# Designing a nanobody against a CheW-like protein

The target is a CheW-like domain-containing protein from Sulfoacidibacillus.

Target sequence: MKVVIYRVGQNQYATPVESIQSIERMLPIRPVPGAAAHVLGVANLRGSVIAVSDLRKVLNVEEQAFTPESRLLISNGNGYVVDEALDIADCADDAWEHVGEQKVWQRGDQLIVWEDLQA

Starting nanobody sequence: QVQLVESGGGLVQPGGSLRLSCAASGFAIEYYYMTWVRQAPGKGPEWIATIDVDGDAEYADSTKGRFTISRDNAKNTLYLQMTSLKPEDTALYYCARSLGYGEELGRFVYRGPGTQVTVSS

The predicted pose of the binder on its target:
């Protein structure tokens, strides 16, 4: 299958490409009072209001400042901030090994964690 | 099944023009970023132009002002109008469904087999 590979904190993750509508540059985010801790706010994506979540908080990874490499993964009408979008790659279905509760793929010297981007 | 089929390539003299077409099936192109990429012999792929879902386009510096990306959503067809062609434009040209603007080549999801453009006297 094809996957998008991205970085959140010090870790690399893979998500099926068909779950991702687009990868956008960072948009202006307007905070929403009372939103869940992982929700940064809302943004306007080509005329549609989307909720934007910080994937560092969703995945319990230490928060970092945004950089020019930061991107929004658009999935199911929501935006997810990642620290870098790295690649689109073909992954064999049998390349995934279970390590505890996670599925992982050893891609050369990189360890990539499966993430299906569910809120 | 997603399929992209390029056509319209050929032999053209320097300074000439060509229009490339990309017929898409298995998805509606109006909902996706669509991209043209070229690859010359012995070189890596080079991003040319991307059109977003609103019809706005970005171009590589090497082709800006000479090439125009467009689409016909009713025909489900992407186009690349090329003018002022140079020998260095000789390459295999691909269309692709992409996840965003194409300077980040790793964002291509699907591509076609390509159509050859040869610029020579």
């Amino acid at each position: 299958m094809k996957v998008v590979i991205y970085r959140v904190g010090q870790n690399q993750y893979a998500t099926p490409v068909e779950s991702i509508q687009s990868i956008e540059r960072m948009l202006p985010i307007r905070p929403v009072p009372g939103a869940a801790a992982h929700v940064l706010g809302v943004a306007n994506l080509r005329g549609s209001v989307i909720a934007v979540s910080d994937l560092r908080k969703v995945l319990n990874v230490e928060e970092q400042a945004f950089t020019p490499e930061s991107r929004l993964l658009i999935s199911n009408g929501n935006g997810y901030v990642v620290d870098e979008a790295l690649d689109i790659a073909d992954c064999a279905d049998d390349a995934w090994e279970h390590v505890g509760e996670q599925k992982v793929w050893q891609r050369g010297d990189q360890l990539i964690v499966w993430e299906d981007l569910q809120a | 099944q997603v399929q992209l089929v390029e056509s319209g390539g050929g032999l053209v003299q320097p300074g000439g023009s060509l229009r490339l077409s990309c017929a898409a099936s298995g998805f509606a192109i109006e909902y996706y970023y669509m991209t043209w990429v070229r690859q010359a012999p012995g070189k890596g792929p080079e991003w040319i132009a991307t059109i977003d879902v609103d019809g706005d386009a970005e171009y590589a510096d090497s082709t800006k002002g000479r090439f125009t990306i467009s689409r016909d959503n009713a025909k489900n067809t992407l186009y690349l109008q090329m003018t002022s062609l140079k020998p260095e434009d000789t390459a295999l040209y691909y269309c692709a469904r992409s996840l965003g603007y194409g300077e980040e080549l790793g964002r291509f999801v699907y591509r076609g087999p390509g159509t050859q453009v040869t610029v020579s006297s």

All structures and binding outcomes here are predictions from a modeled interface, not measurements.

## CDR3 along the target's strand

We begin with L99→H in the binder's CDR3 loop. L99 forms a backbone-to-backbone hydrogen bond with I23, in a target strand, and rests against target I23 and I88. The takeaway for L99→H is that predicted binding deteriorates. The variant has no reliably modeled placement, but a polar ring probably suits these isoleucines poorly. The starting design remains the current lead.

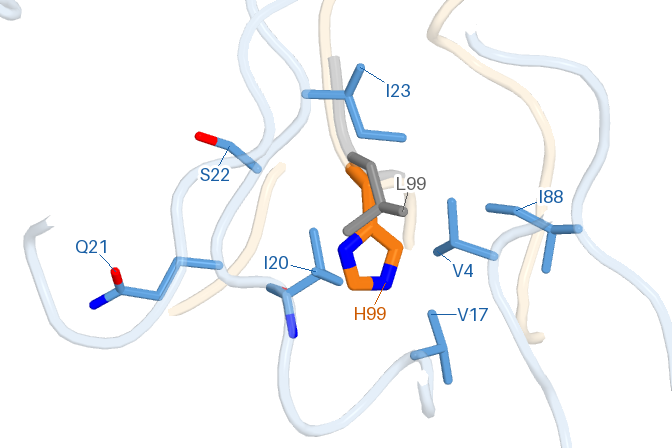
L99→H near target I23 and I88, with the old side chain in gray, the new one in orange and target residues in blue. Dashes in these pictures mark polar contacts in a single prediction; the description keeps to bonds found in a majority of the models.

The next step is Y101→L in CDR3, where the tyrosine only grazes target R25. As a result, predicted affinity is neither appreciably gained nor lost. Leucine finds no lasting contact, which suggests that the tyrosine contributes little here. The current lead keeps Y101.

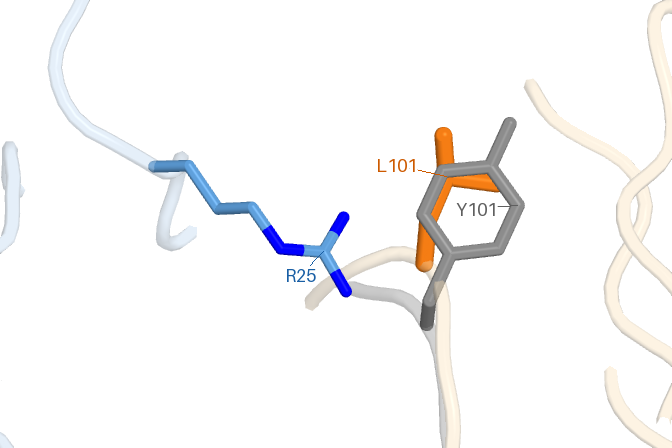
Y101→L beside target R25.

L99→G removes the binder side chain that lies against target I23 and I88. Judged against the current lead, it confers greatly diminished predicted binding. No dependable bound arrangement emerges. Glycine could still make the backbone hydrogen bond, so the likely costs are lost nonpolar packing and a floppier loop. L99 stays.

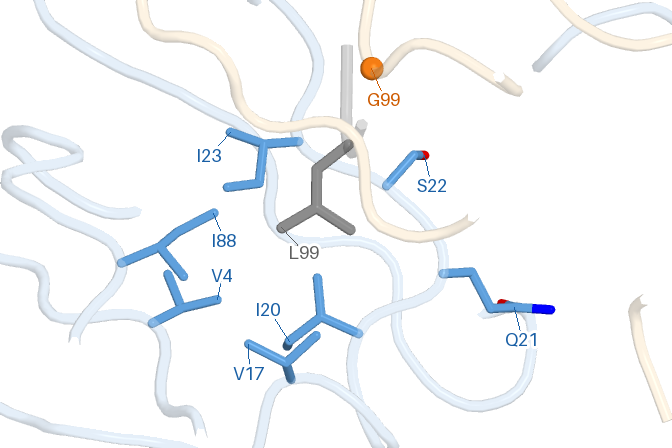
L99→G with target I23, I88 and their neighbors.

L99→S puts a small polar group at that same site beside target I23 and I88. Assuming the binder acquires it, the complex is predicted to be much less stable. The bound position is again uncertain, though serine is plausibly too short and too polar to cover the isoleucines. The replacement is dropped.

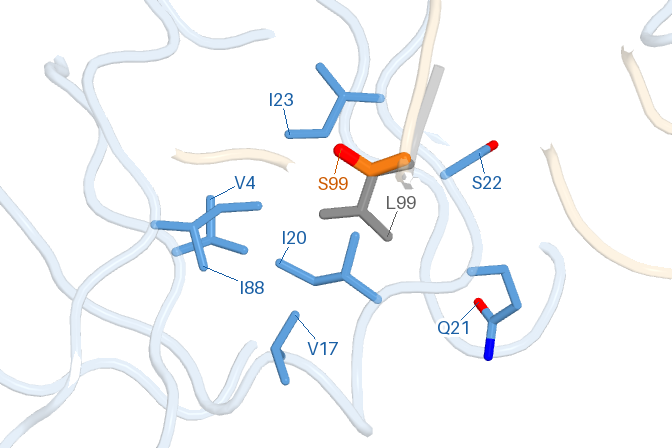
L99→S, overlaid on the earlier design's pose, near target I23 and I88.

## CDR1 and the far end of CDR3

This step pairs Y33→N in CDR1 with R107→K in CDR3. Binder Y33 lies against target S22 and E24 and hydrogen-bonds to E24 and R46, while binder R107 brushes target I88. For this variant, we'd expect weaker binding than the current lead's. Its contacts cannot be assigned with confidence, and this step alone cannot say which replacement is responsible. Neither is kept.

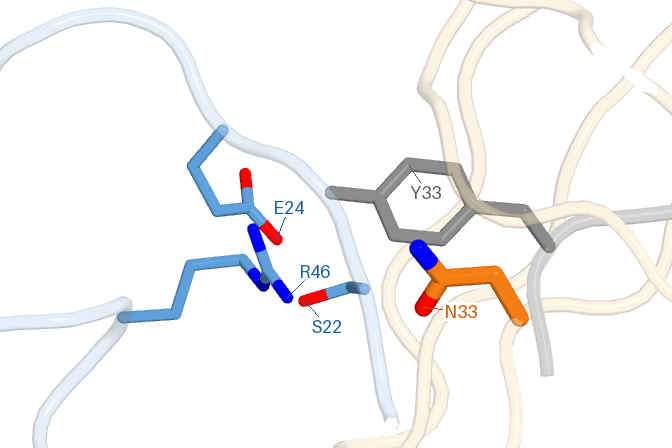
Y33→N with target S22, E24 and R46.

Now R107→K comes alone, changing the residue that brushes target I88. Swapping it in should leave the nanobody about as good a binder as before, according to the prediction. Lysine forms a salt bridge with target D87 and packs against I88, yet earns no clear advantage, so R107 stays. By inference, Y33→N accounts for the previous step's loss.

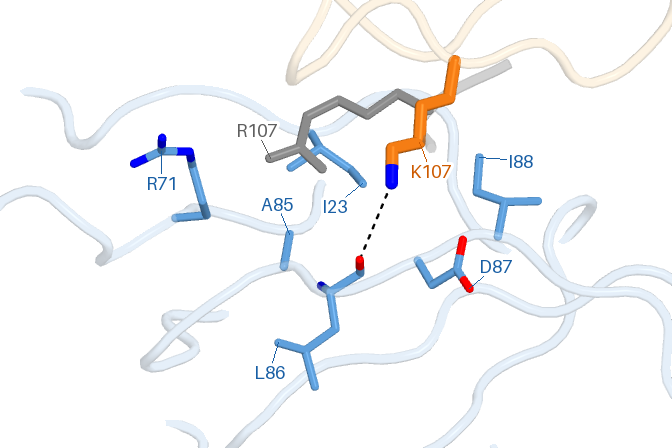
R107→K with target D87, I88 and nearby residues.

Y33→E puts an acid in place of the binder ring that contacts target S22, E24 and R46. Here the takeaway is that predicted binding deteriorates sharply. There is no trustworthy pose to inspect, but glutamate lacks the ring's packing surface and may be repelled by target E24. The current lead retains Y33.

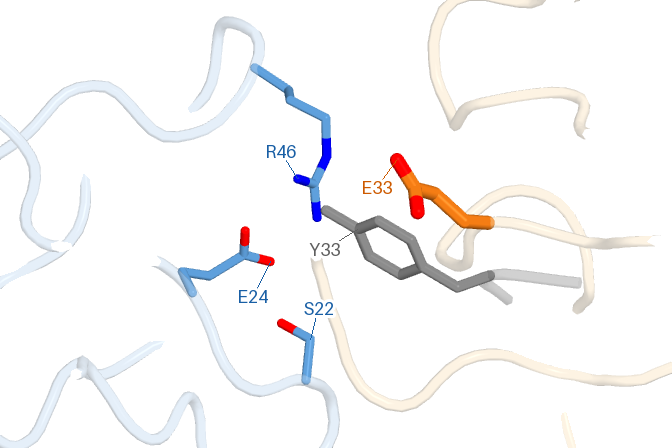
Y33→E among target S22, E24 and R46.

Y110→F removes the CDR3 hydroxyl of a tyrosine that hydrogen-bonds to target E18. As a result, computed affinity is essentially unchanged. Phenylalanine loses that bond and leans on target K2 instead. Either the new contact compensates or the bond is worth little, as is common where water competes. The replacement is not carried forward.

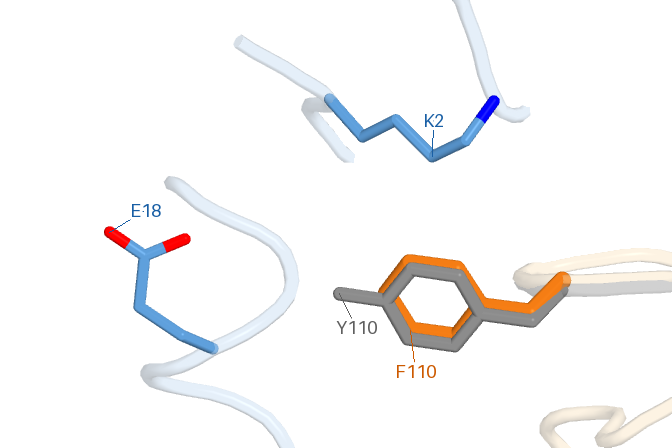
Y110→F with target K2 and E18.

Y101→N returns to the binder tyrosine that grazes target R25. Judged against the current lead, it confers no real change in predicted binding. Asparagine touches R25 just as lightly. With aromatic, aliphatic and polar residues faring alike, position 101 appears tolerant in this design, and Y101 stays.

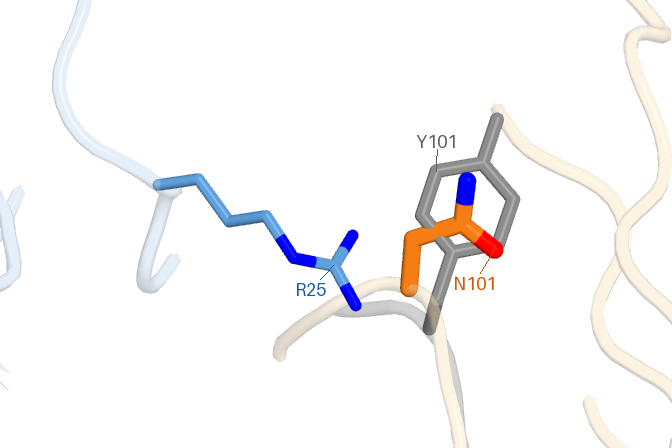
Y101→N beside target R25.

F108→V shrinks a CDR3 side chain that makes only glancing contact with target I88. Assuming the binder acquires it, the modeled complex will be more stable. Valine still only skims I88, and the new contacts appear elsewhere. Binder Y33 packs against target R46, binder D54 forms a salt bridge with that arginine, and binder Y110 meets target K2. The effect therefore looks indirect, perhaps because a smaller residue lets the loops settle differently. This variant becomes the current lead.

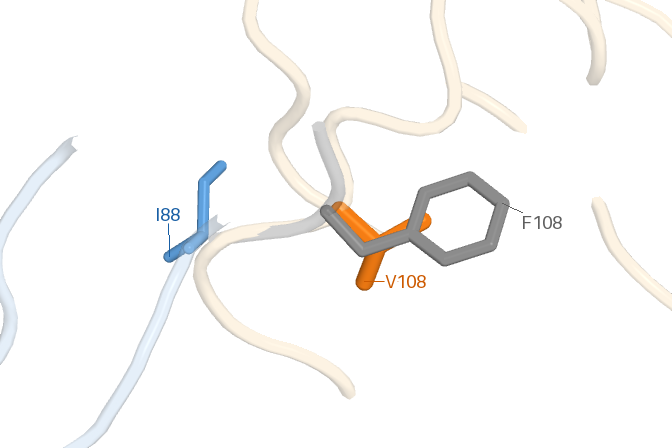
F108→V near target I88.

R107→Y replaces an arginine that, in the current lead, lightly touches target I23, A85 and I88. For this variant, we'd expect stronger binding than the current lead's. Tyrosine settles against target I23 and A85, and target R25 gains a salt bridge with binder E58 and packing from binder Y101. In exchange, binder Y33 stops packing against target S22 and R46, and binder D54 loses its salt bridge. A tyrosine ring probably suits this nonpolar patch better than the flexible, charged arginine or lysine. Y107 joins the current lead.

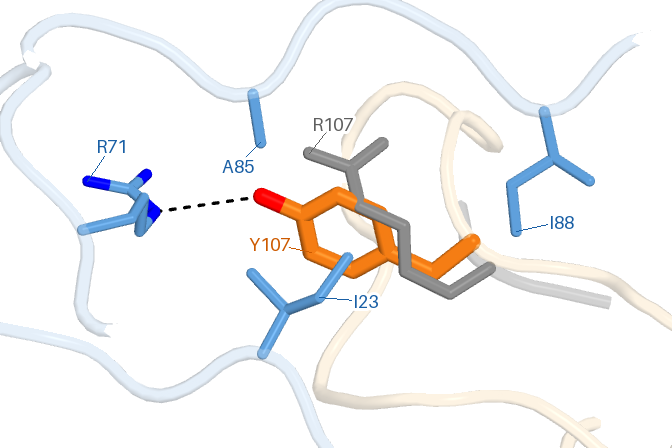
R107→Y with target I23, R71, A85 and I88.

## Around target R46 and the A85–I88 strand

D54→E lengthens an acidic CDR2 side chain that sits against target R46. Swapping it in is predicted to leave the nanobody a roughly equal binder. Glutamate rests on R46 as aspartate does, so the extra reach seems to offer nothing. The current lead keeps D54.

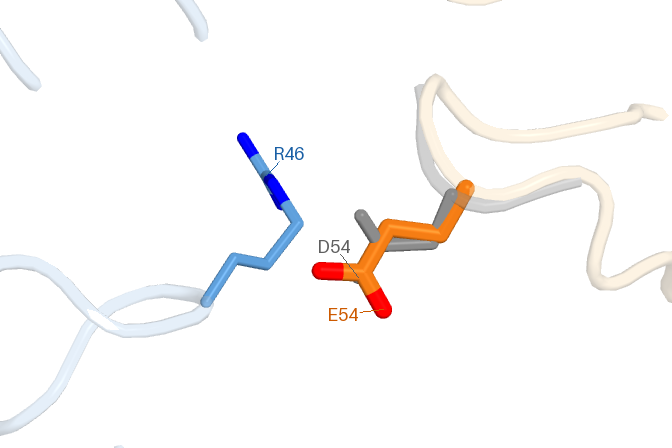
D54→E beside target R46.

E104→P changes a CDR3 residue with no consistent target contact. The takeaway for this replacement is that predicted binding improves. Proline lies against target L86, and binder Y107 now packs against target I88 too. Proline offers a small nonpolar surface and restricts the backbone, and either property could explain the gain. P104 is carried forward.

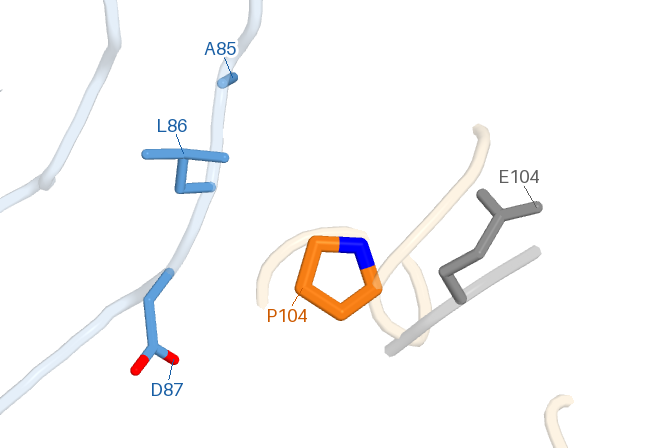
E104→P with target A85, L86 and D87.

The next step combines Y33→L and L99→F. Binder Y33 contacts target S22, E24 and R46, while binder L99 packs against target I23 and bonds to its backbone. As a result of the pair, much predicted affinity is lost. The variant cannot be placed on the target with confidence. Leucine lacks tyrosine's hydrogen-bonding hydroxyl, and phenylalanine may be too bulky beside I23, but their effects cannot be separated. Both are discarded.

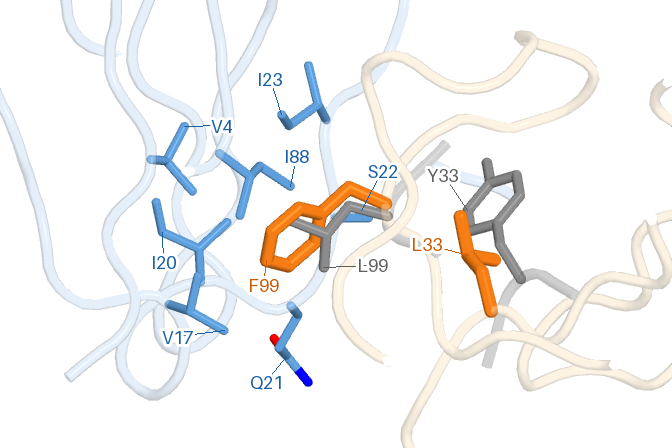
The L99→F and Y33→L variant, with target S22, I23, I88 and their neighbors.

L105→F and G106→P arrive together, at CDR3 positions that have no steady hold on the target. Judged against the current lead, they confer improved predicted binding. F105 spreads over target A85, L86 and D87, while P106 makes no lasting contact. Binder L99 regains target I88 as binder Y107 lets go of it, and binder E103 gains a backbone hydrogen bond to target R71. The ring may supply packing while proline stiffens the loop, though neither is tested alone. Both enter the current lead.

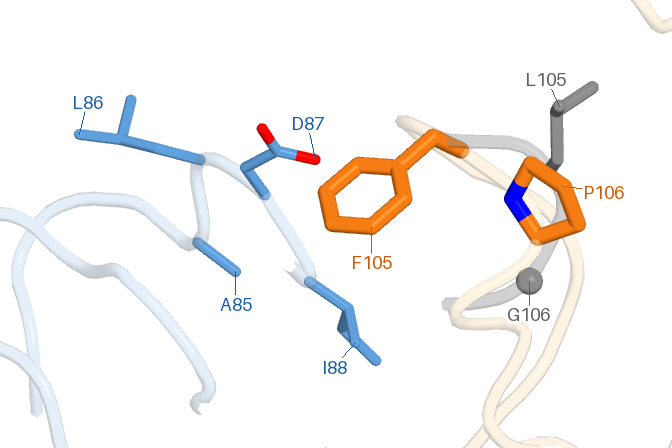
L105→F and G106→P along target A85, L86, D87 and I88.

Y33→I and D54→Q alter two binder neighbors of target R46. Y33 hydrogen-bonds to target E24 and R46 and lies against S22 and E24, while D54 rests on R46. Assuming the binder acquires both, the complex is predicted to be far less stable. I33 merely brushes target Q21 and S22, and Q54 scarcely reaches R46.

The binder's CDR3 contacts shift as well. R97, V109 and Y110 pick up target E18, V17 and K2, respectively, while L99, E103 and F105 lose target I88, R71 and A85. Losing Y33's hydrogen bonds is a likely cause, in line with the other replacements there, but removing the charge at position 54 may contribute. The current lead is unchanged.

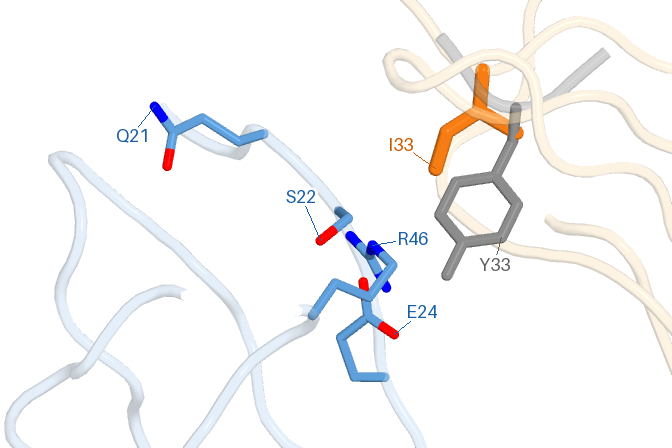
Y33→I with target Q21, S22, E24 and R46.

Y107→W enlarges the binder ring that lies against target I23 and A85 and hydrogen-bonds to target R71. For this variant, we'd expect weaker binding than the current lead's. Tryptophan keeps that packing and extends to target D87 and I88, but the bond to R71 disappears and binder F105 loses target A85. The larger ring may crowd its neighbor, and its wider reach apparently does not repay the missing hydroxyl. Y107 stays.

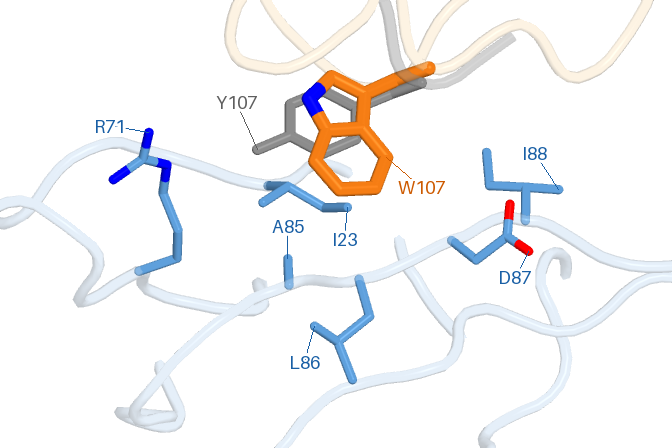
Y107→W with target I23, R71, A85, D87 and I88.

## The interface as a whole

The best design carries E104→P, L105→F, G106→P, R107→Y and F108→V, all in CDR3. It is predicted to bind far better than the starting nanobody, and its interface is modeled with confidence.

Final sequence: QVQLVESGGGLVQPGGSLRLSCAASGFAIEYYYMTWVRQAPGKGPEWIATIDVDGDAEYADSTKGRFTISRDNAKNTLYLQMTSLKPEDTALYYCARSLGYGEPFPYVVYRGPGTQVTVSS

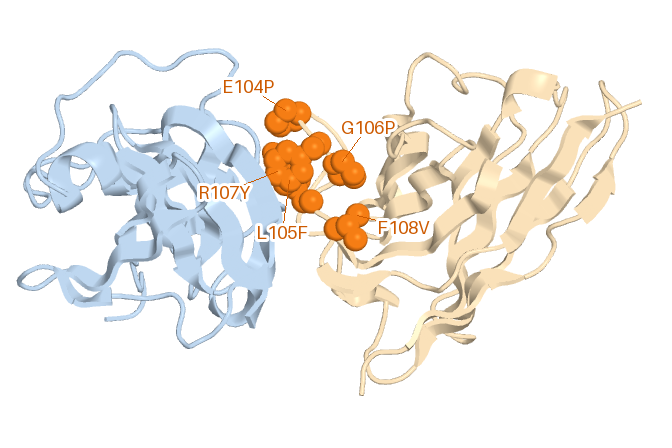
The whole final complex, with the target in pale blue, the binder in pale orange and side chains that differ from the start as orange spheres.

The predictions favor keeping two binder anchors. Position 33 suits tyrosine, whose ring and hydroxyl together serve target S22, E24 and R46. Position 99 suits leucine, a medium-sized nonpolar residue that fits against target S22, I23 and I88 while its backbone pairs with I23. Around them, binder V53 and D54 meet target R46, and binder E58 and Y101 meet target R25. Binder positions 101 and 110 tolerate the replacements tried, and position 54 accepts either acid.

Along the target's A85–I88 strand, the predictions favor a less charged and probably stiffer CDR3. That means proline at 104, phenylalanine at 105 together with proline at 106, and the smaller valine at 108. At 107, it means a tyrosine that both packs and hydrogen-bonds to target R71.

They disfavor glycine or polar side chains at binder position 99, giving up the tyrosine at 33, and enlarging 107 to tryptophan.